An arginine on one of the target's helices is the most distinctive residue of this site, offering a binder both a positive charge and a long side chain to lean against. The target is a stress-response A/B barrel domain-containing protein, and the binder is an 89-residue minibinder. Every structure and effect on binding described here is a model's prediction, presumably a reasonable guess, but never measured.

Target: MLAHHVLFWLKADTTEEQQSAFRKGLESLQNIETVKHFHVGTPAPIERAVVDTTYTFSLVLFFEGMEGHDVYQVHDLHKAFLDEFRGLFEKVIIYDAN

Starting binder: HFNLNEKFNGYLTEEEIEEFTELMEEVMEKGELTEETIKKLNEFFKRIGIKKRLAKFIIEVIKELLPEMKEEGMSAEEVVFILRAYIFL

In silico complex, binder last:
């Protein structure tokens, strides 16, 4: 199973309303038919040197394989999410794992 | 070096980012996506392992972004950052 993990840092001037909408946007990605499991979250309140809590949101999507990921990448829901929210991104980190 | 992809960790090398940026500079200078430039973009996407369906999708995204790129005075680097989101997120 492919895990697609994205960490988002949003711009410093992002409002609470924009963050709430962003989270709902991330959650809507689960509706893409090839997504098997998903998680959306914010940094856990863990104060350890090895725990990075600097990101704003974490997204994890699970696909049965690369074909499911390829469908996701060109899906209308994925594009709509990016069209609406790409202006909020300050920094993005991606980790994909098999 | 680790500061090279500080805003977007990448599946692209420094050289690939530079080539993509140069292609987008050409698009922005021309103010349109010409057949010649589409060919160059598709050759670039193929070399970095982007499949045909995704490459076609990204070409359409570029066409849609062109008016916004021009109106907002975006740099080619900012445009490449945005396009990397559509490619890799």
């Amino acid at each position: 199973m492919l895990a697609h993990h994205v960490l988002f840092w949003l711009k410093a001037d992002t409002t609470e309303e924009q963050q709430s909408a962003f989270r709902k946007g991330l959650e809507s990605l689960q509706n893409i038919e090839t997504v098997k499991h998903f998680h959306v979250g914010t940094p856990a309140p863990i104060e350890r040197a090895v725990v990075d809590t600097t990101y704003t949101f974490s997204l994890v999507l699970f696909f049965e394989g690369m074909e499911g990921h390829d469908v996701y990448q060109v899906h209308d829901l994925h594009k709509a999410f990016l069209d609406e929210f790409r202006g909020l991104f300050e920094k993005v980190i991606i980790y994909d794992a098999n | 070096h680790f500061n090279l992809n500080e805003k977007f960790n990448g599946y692209l090398t420094e050289e690939e980012i530079e080539e993509f940026t140069e292609l987008m500079e050409e698009v922005m200078e021309k103010g349109e996506l010409t057949e010649e430039t589409i060919k160059k973009l598709n050759e670039f996407f193929k070399r970095i392992g982007i499949k045909k369906r995704l490459a076609k999708f990204i070409i359409e995204v570029i066409k849609e972004l062109l008016p916004e790129m021009k109106e907002e005075g975006m740099s080619a680097e900012e445009v490449v950052f945005i396009l990397r989101a559509y490619i890799f997120l």

Target residues are labelled as such, and all others are the binder's. The binder's N-terminal loop pairs with the target strand around Val92, helices 3 and 4 meet the helical stretch from target Asp70 to Arg86, and the terminal Leu89 sits among hydrophobic side chains. Each mutant is compared with the parent, the best design so far.

The first mutant, Glu64→Trp with Tyr86→His, ranks far worse. In helix 3, Glu64 gives up its salt bridge to target Lys79. In helix 4, histidine still touches target Leu82 but lacks the tyrosine's hydrogen bonds to target Asp83 and Arg86, perhaps because it is shorter.

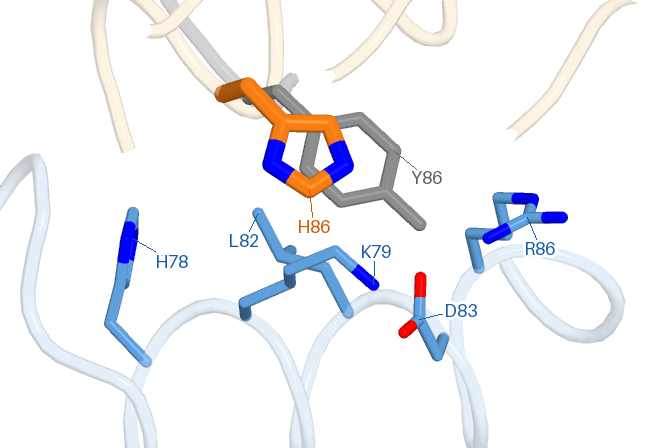
Tyr86→His near target Leu82, Asp83 and Arg86, with the old side chain gray, the new one orange and target residues blue. Dashes in these pictures mark polar contacts in a single prediction; the text follows the consensus of the predictions, so the two can differ.

Together, Asn9→Met, Glu64→Tyr, Ile82→Leu and Tyr86→Ile are predicted to be very harmful. The model cannot place this binder reliably, so there are no new contacts to interpret.

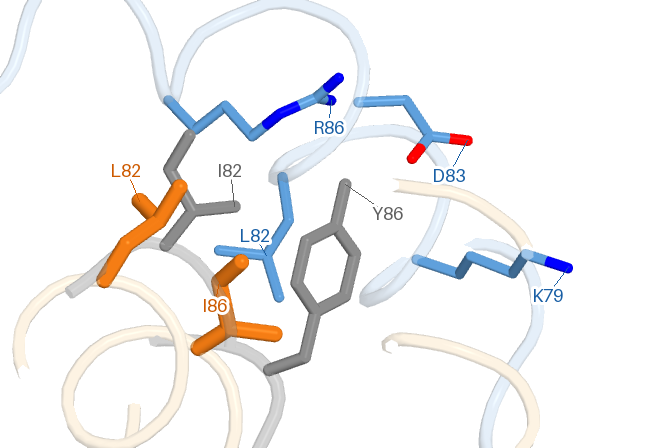
Tyr86→Ile and Ile82→Leu near target Leu82, Asp83 and Arg86.

Lys51→Leu, Phe57→Ile, Glu64→Pro and Leu65→Ile score level with the parent, which stays. Ile57 covers target Val74 and Lys79 as phenylalanine did, and Ile65 settles against target Arg86. The salt bridges from positions 51 and 64, to target Asp70 and Lys79, both vanish, so they seem dispensable or are offset here.

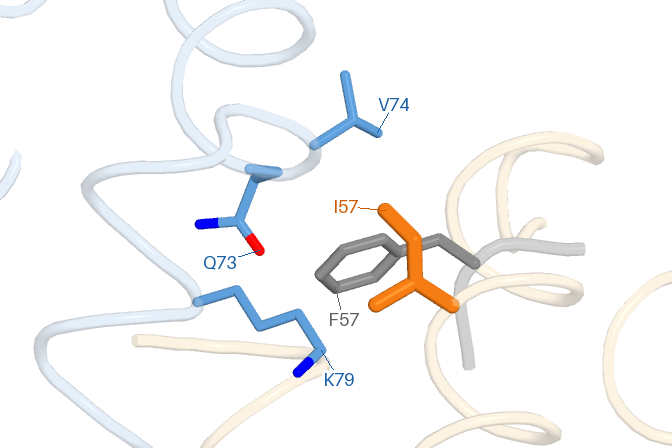
Phe57→Ile near target Val74 and Lys79.

With Asn9→Phe, Tyr11→Leu, Lys51→Val and Phe81→Pro, the predicted effect is negative. The loop loses its backbone pairing with target Val92 and its hydrogen bond to target Asp96, which leucine's side chain cannot make. Pro81 also leaves target Phe89.

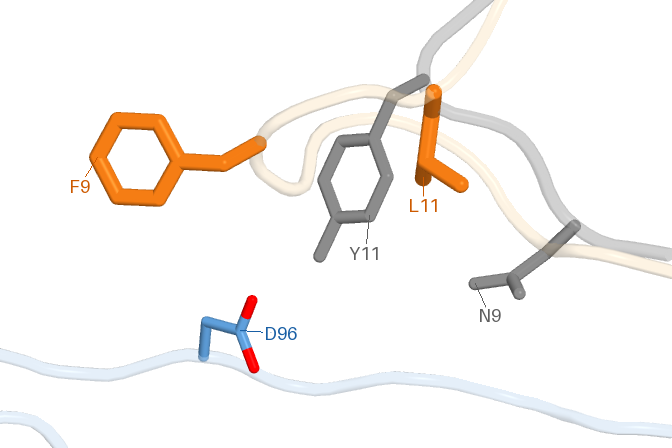
Asn9→Phe and Tyr11→Leu near target Asp96, with the old binder laid onto the new pose.

Asn9→Ser, Tyr11→Phe, Glu64→Pro and Tyr86→Phe score far below the parent. Both rings keep some packing, but without hydroxyls they lose the hydrogen bonds to target Asp96, Asp83 and Arg86. Since Pro64 was tolerated earlier, suspicion falls on these losses and on the smaller Ser9, which no longer reaches target Ile94.

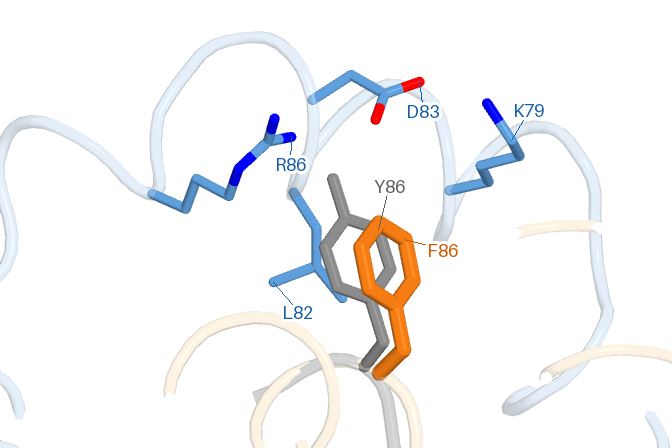
Tyr86→Phe near target Leu82, Asp83 and Arg86.

The mutant carrying Phe8→Trp, Phe57→Leu, Tyr86→Thr and Ile87→Asn ranks much worse. Its placement is too uncertain to show which mutation is responsible.

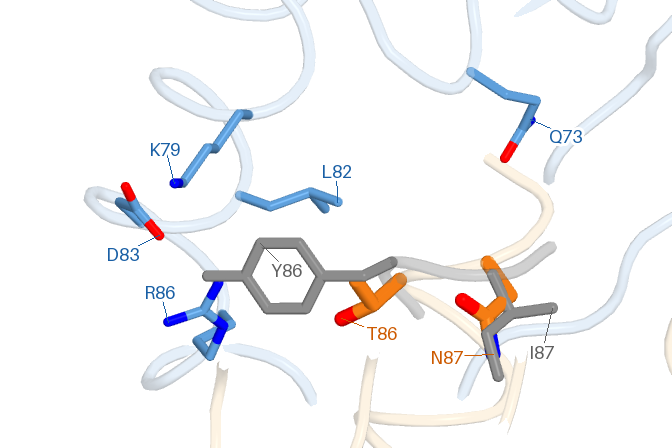
Tyr86→Thr and Ile87→Asn near target Gln73, Asp83 and Arg86.

Phe57→His with Phe88→Ala is predicted to be harmless, though no gain, and the parent stays. Histidine preserves the contact with target Val74 and Lys79, so position 57 appears accommodating. Phe88, in helix 4, only grazed the target, and alanine does likewise.

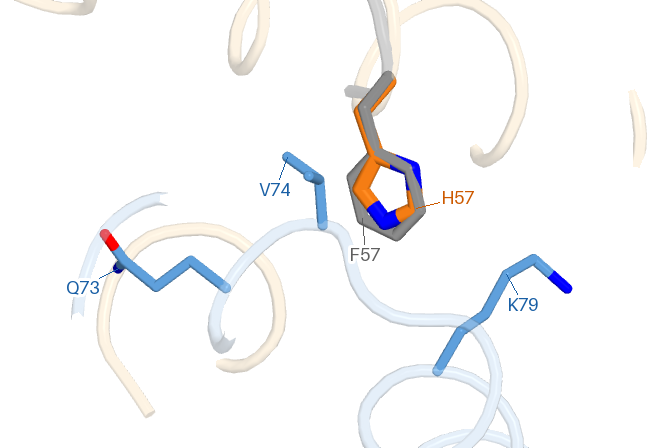
Phe57→His near target Val74 and Lys79.

For Arg53→Gln, Leu54→Phe, Leu65→Ile and Ile82→Leu, the predicted effect is strongly negative. On helix 3, Gln53 lets go of target Val74 as Phe54 moves against it, and Lys51 loses its packing with target Asp70. The larger ring may fit this patch poorly.

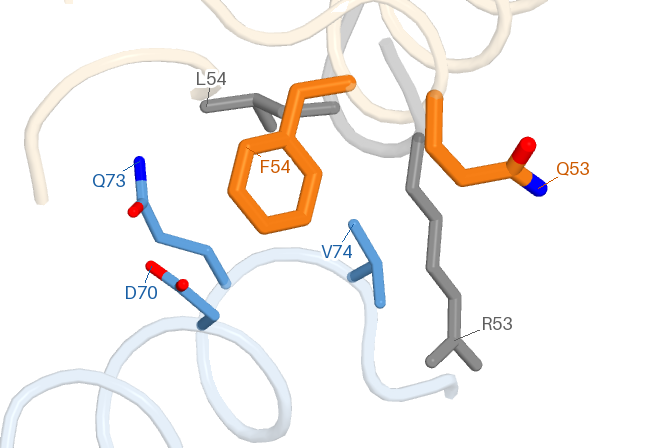
Leu54→Phe and Arg53→Gln near target Asp70, Gln73 and Val74.

Glu64→Ala with Phe88→Trp scores below the parent. Tryptophan adds bulk yet remains at the fringe, and Ala64 cannot pair with target Lys79. That bridge was lost earlier at no net cost, so the contacts leave this drop largely unexplained.

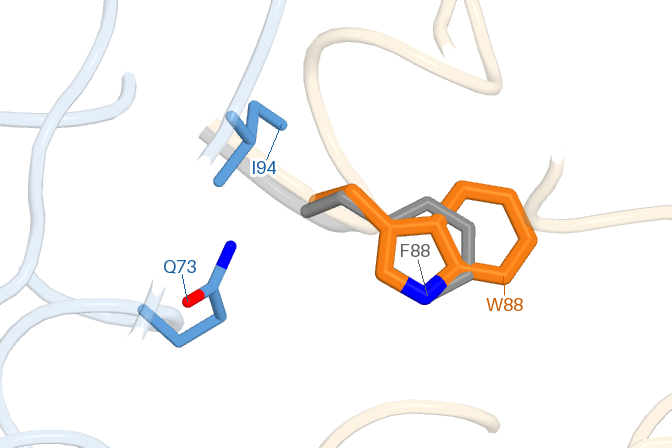
Phe88→Trp near target Gln73 and Ile94.

Phe8→Trp and Tyr86→Asn together rank worse. Trp8 keeps target Val92 but loses Ile94. Asn86 is polar, yet apparently too short to bond with target Asp83 and Arg86, and Glu68's salt bridge to that arginine also goes.

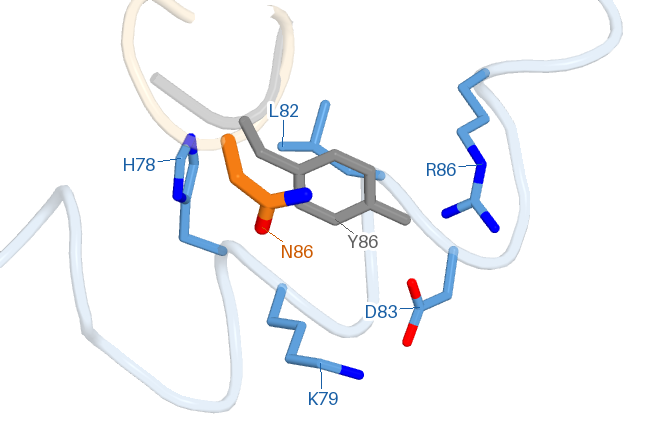
Tyr86→Asn near target Leu82, Asp83 and Arg86.

Glu6→Lys, Leu54→Trp, Ala85→Gln and Leu89→Tyr are predicted to be very harmful. Trp54 spreads across target His69, Asp70, Gln73 and Val74, and Tyr89 adds a hydrogen bond with target His78. However, Tyr89 loses target Val6, and Lys7 detaches from target Glu90 and Val92. Added bulk may be prying the loop away.

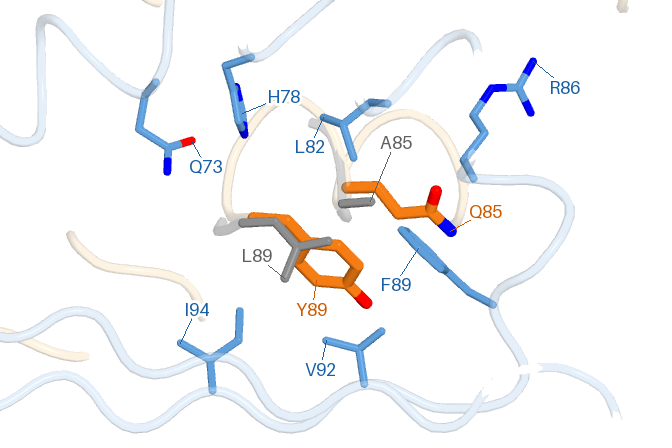
Leu89→Tyr and Ala85→Gln near target His78, Leu82 and Phe89.

Ile82→Tyr with Leu89→Val ranks better and becomes the parent. Tyr82, in helix 4, keeps the contact with target Arg86 and extends to Gly87, whose lack of a side chain may leave room for a ring. Val89 retains the backbone hydrogen bonds to target His4 and Tyr72, trading contact with target Phe89, Val92 and Ile94 for Phe8. Either mutation could account for the gain.

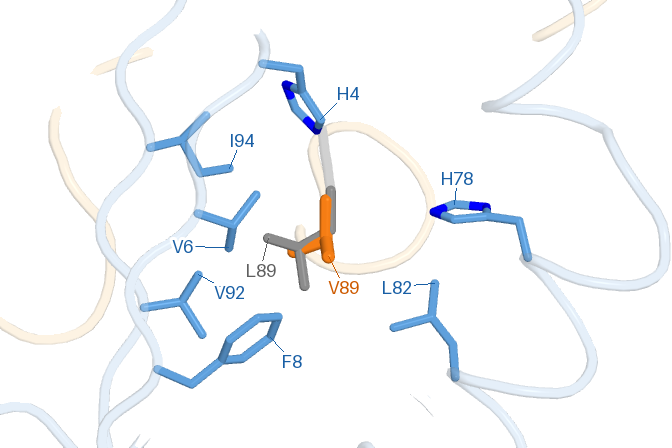
Leu89→Val near target His4, Val6, Phe8 and Leu82.

Arg53→Tyr, Phe57→Gln, Glu64→Asn and Val89→Thr score below this new parent. Threonine matches valine's shape but loses target Phe8 and Leu82, suggesting that a hydroxyl suits this greasy spot poorly. Gln57 gains a hydrogen bond to the backbone of target Val74, while Tyr53 only brushes that residue.

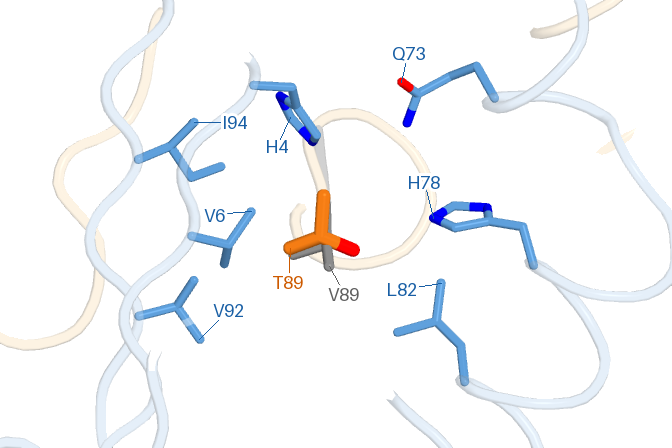
Val89→Thr near target His4, Val6 and Leu82.

Combining Lys7→Leu, Phe8→Met, Leu54→Tyr and Tyr86→Ser gives a strongly negative predicted effect. No dependable pose emerges, although the side chains that paired with target Glu90 and Asp83 are both gone.

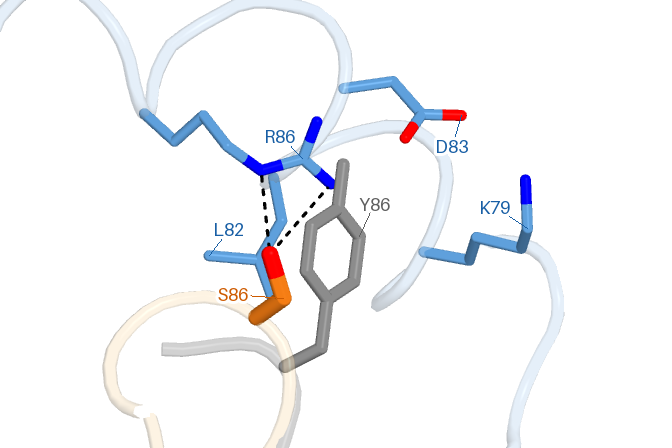
Tyr86→Ser near target Leu82, Asp83 and Arg86.

Glu64→Arg, Phe81→Tyr, Tyr82→Met and Phe88→Leu rank far worse. Arg64 puts a positive charge beside target Lys79, which probably repels it. Tyr81 loosens from target Phe89, Met82 falls short of target Gly87, and Tyr11 loses its contacts.

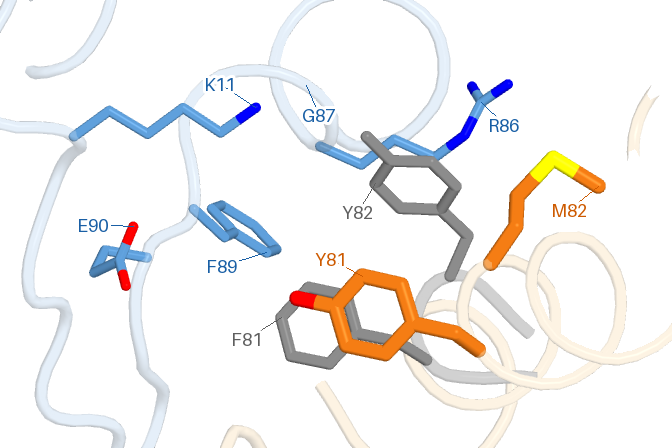
Tyr82→Met and Phe81→Tyr near target Arg86, Gly87 and Phe89.

Lys7→Glu, Phe8→Trp, Arg53→Asp and Phe81→His score far below the parent. The loop comes off the strand, plausibly because Glu7 would face the like-charged target Glu90. His81 also loses target Phe89.

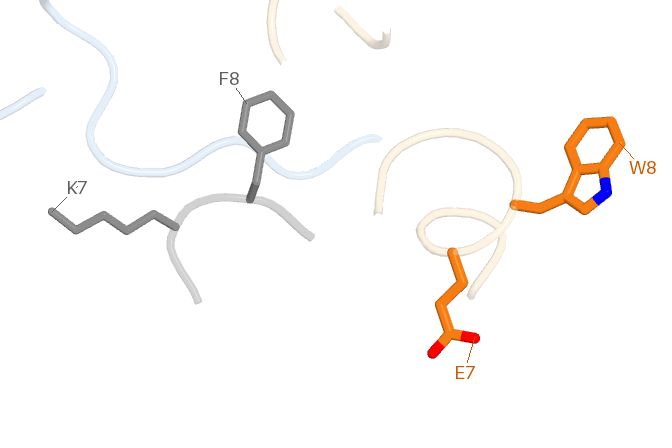
Lys7→Glu and Phe8→Trp, with the old binder laid onto the new pose and no target residue close enough to draw.

The set Glu6→Lys, Lys51→Gln, Glu68→Ala and Phe81→Trp is predicted to be harmful. Gln51 reduces the salt bridge with target Asp70 to a hydrogen bond, and Ala68 removes the bridge to target Arg86. Trp81 still meets target Phe89, but Asn9 unpairs from target Val92.

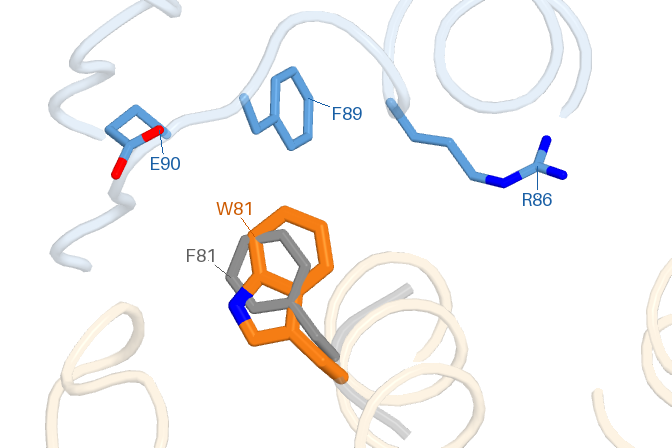
Phe81→Trp near target Arg86, Phe89 and Glu90.

Arg53→Leu with Phe81→Met ranks worse. Leucine maintains the contact with target Val74, whereas methionine hardly reaches target Phe89. The lost ring-to-ring packing is the more visible suspect.

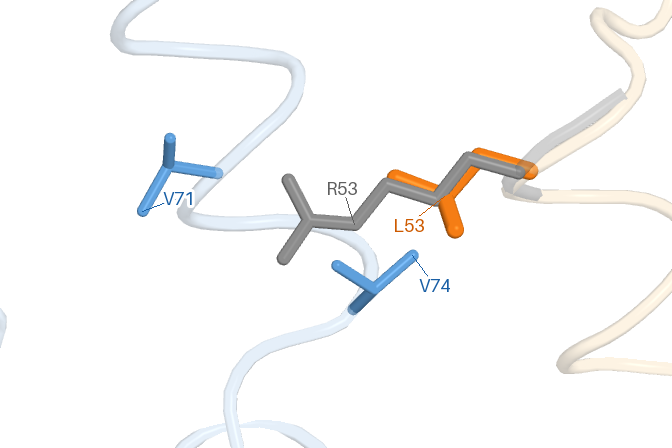
Arg53→Leu near target Val71 and Val74.

Phe2→Met, Lys7→Arg, Phe8→Met and Ile87→Met score above the parent and are kept. Met2 finds target Lys91, and the flexible Met8 touches target Ile94 as well as Val92. Arg7 preserves the strand pairing and swaps the salt bridge for hydrogen bonds to the backbone of target Phe89 and Glu90, despite the like charge of nearby target Lys11. Met87 keeps its backbone bond to target Gln73. A better seated loop may explain the gain, though no mutation is isolated.

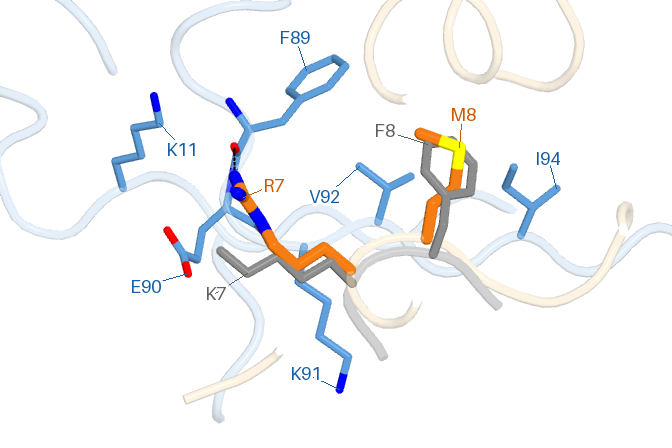
Lys7→Arg and Phe8→Met near target Phe89, Glu90, Val92 and Ile94.

This mutant is the overall best and ranks far better than the start, with a confidently predicted interface. It carries Phe2→Met, Lys7→Arg, Phe8→Met, Ile82→Tyr, Ile87→Met and Leu89→Val.

Final binder: HMNLNERMNGYLTEEEIEEFTELMEEVMEKGELTEETIKKLNEFFKRIGIKKRLAKFIIEVIKELLPEMKEEGMSAEEVVFYLRAYMFV

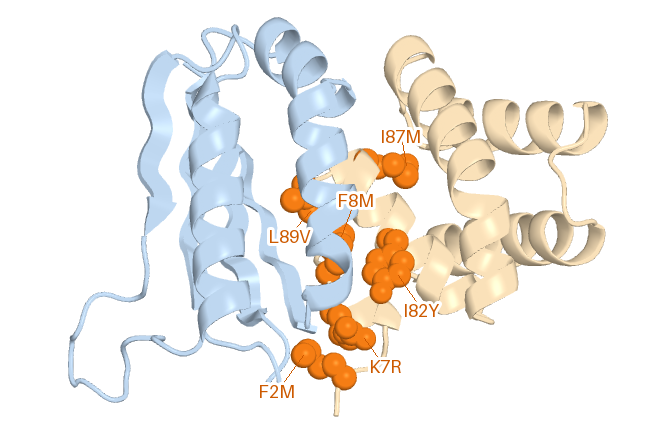
The final complex, with the target pale blue, the binder pale orange and side chains that differ from the start as orange spheres.

Because mutations always came in groups, each preference is an inference. Along the target strand, the predictions favor a loop that keeps its backbone pairing with target Val92, using a positive side chain at 7, methionine or phenylalanine at 8, and Asn9 and Tyr11 toward target Ile94 and Asp96. Around target Arg86, they favor Glu68, Tyr82 and especially Tyr86, whose ring and hydroxyl combine packing with hydrogen bonds and whose every replacement came in a lower-ranking mutant. They also favor Phe81 against target Phe89, Arg53 over target Val74, and a compact hydrophobic residue at 89 with its backbone bonded to target His4 and Tyr72.

Positions 51 and 57 look more forgiving. The predictions disfavor aromatics at 54, tryptophan at 8, hydroxyls at 89, a negative charge facing target Glu90 and a positive one facing target Lys79.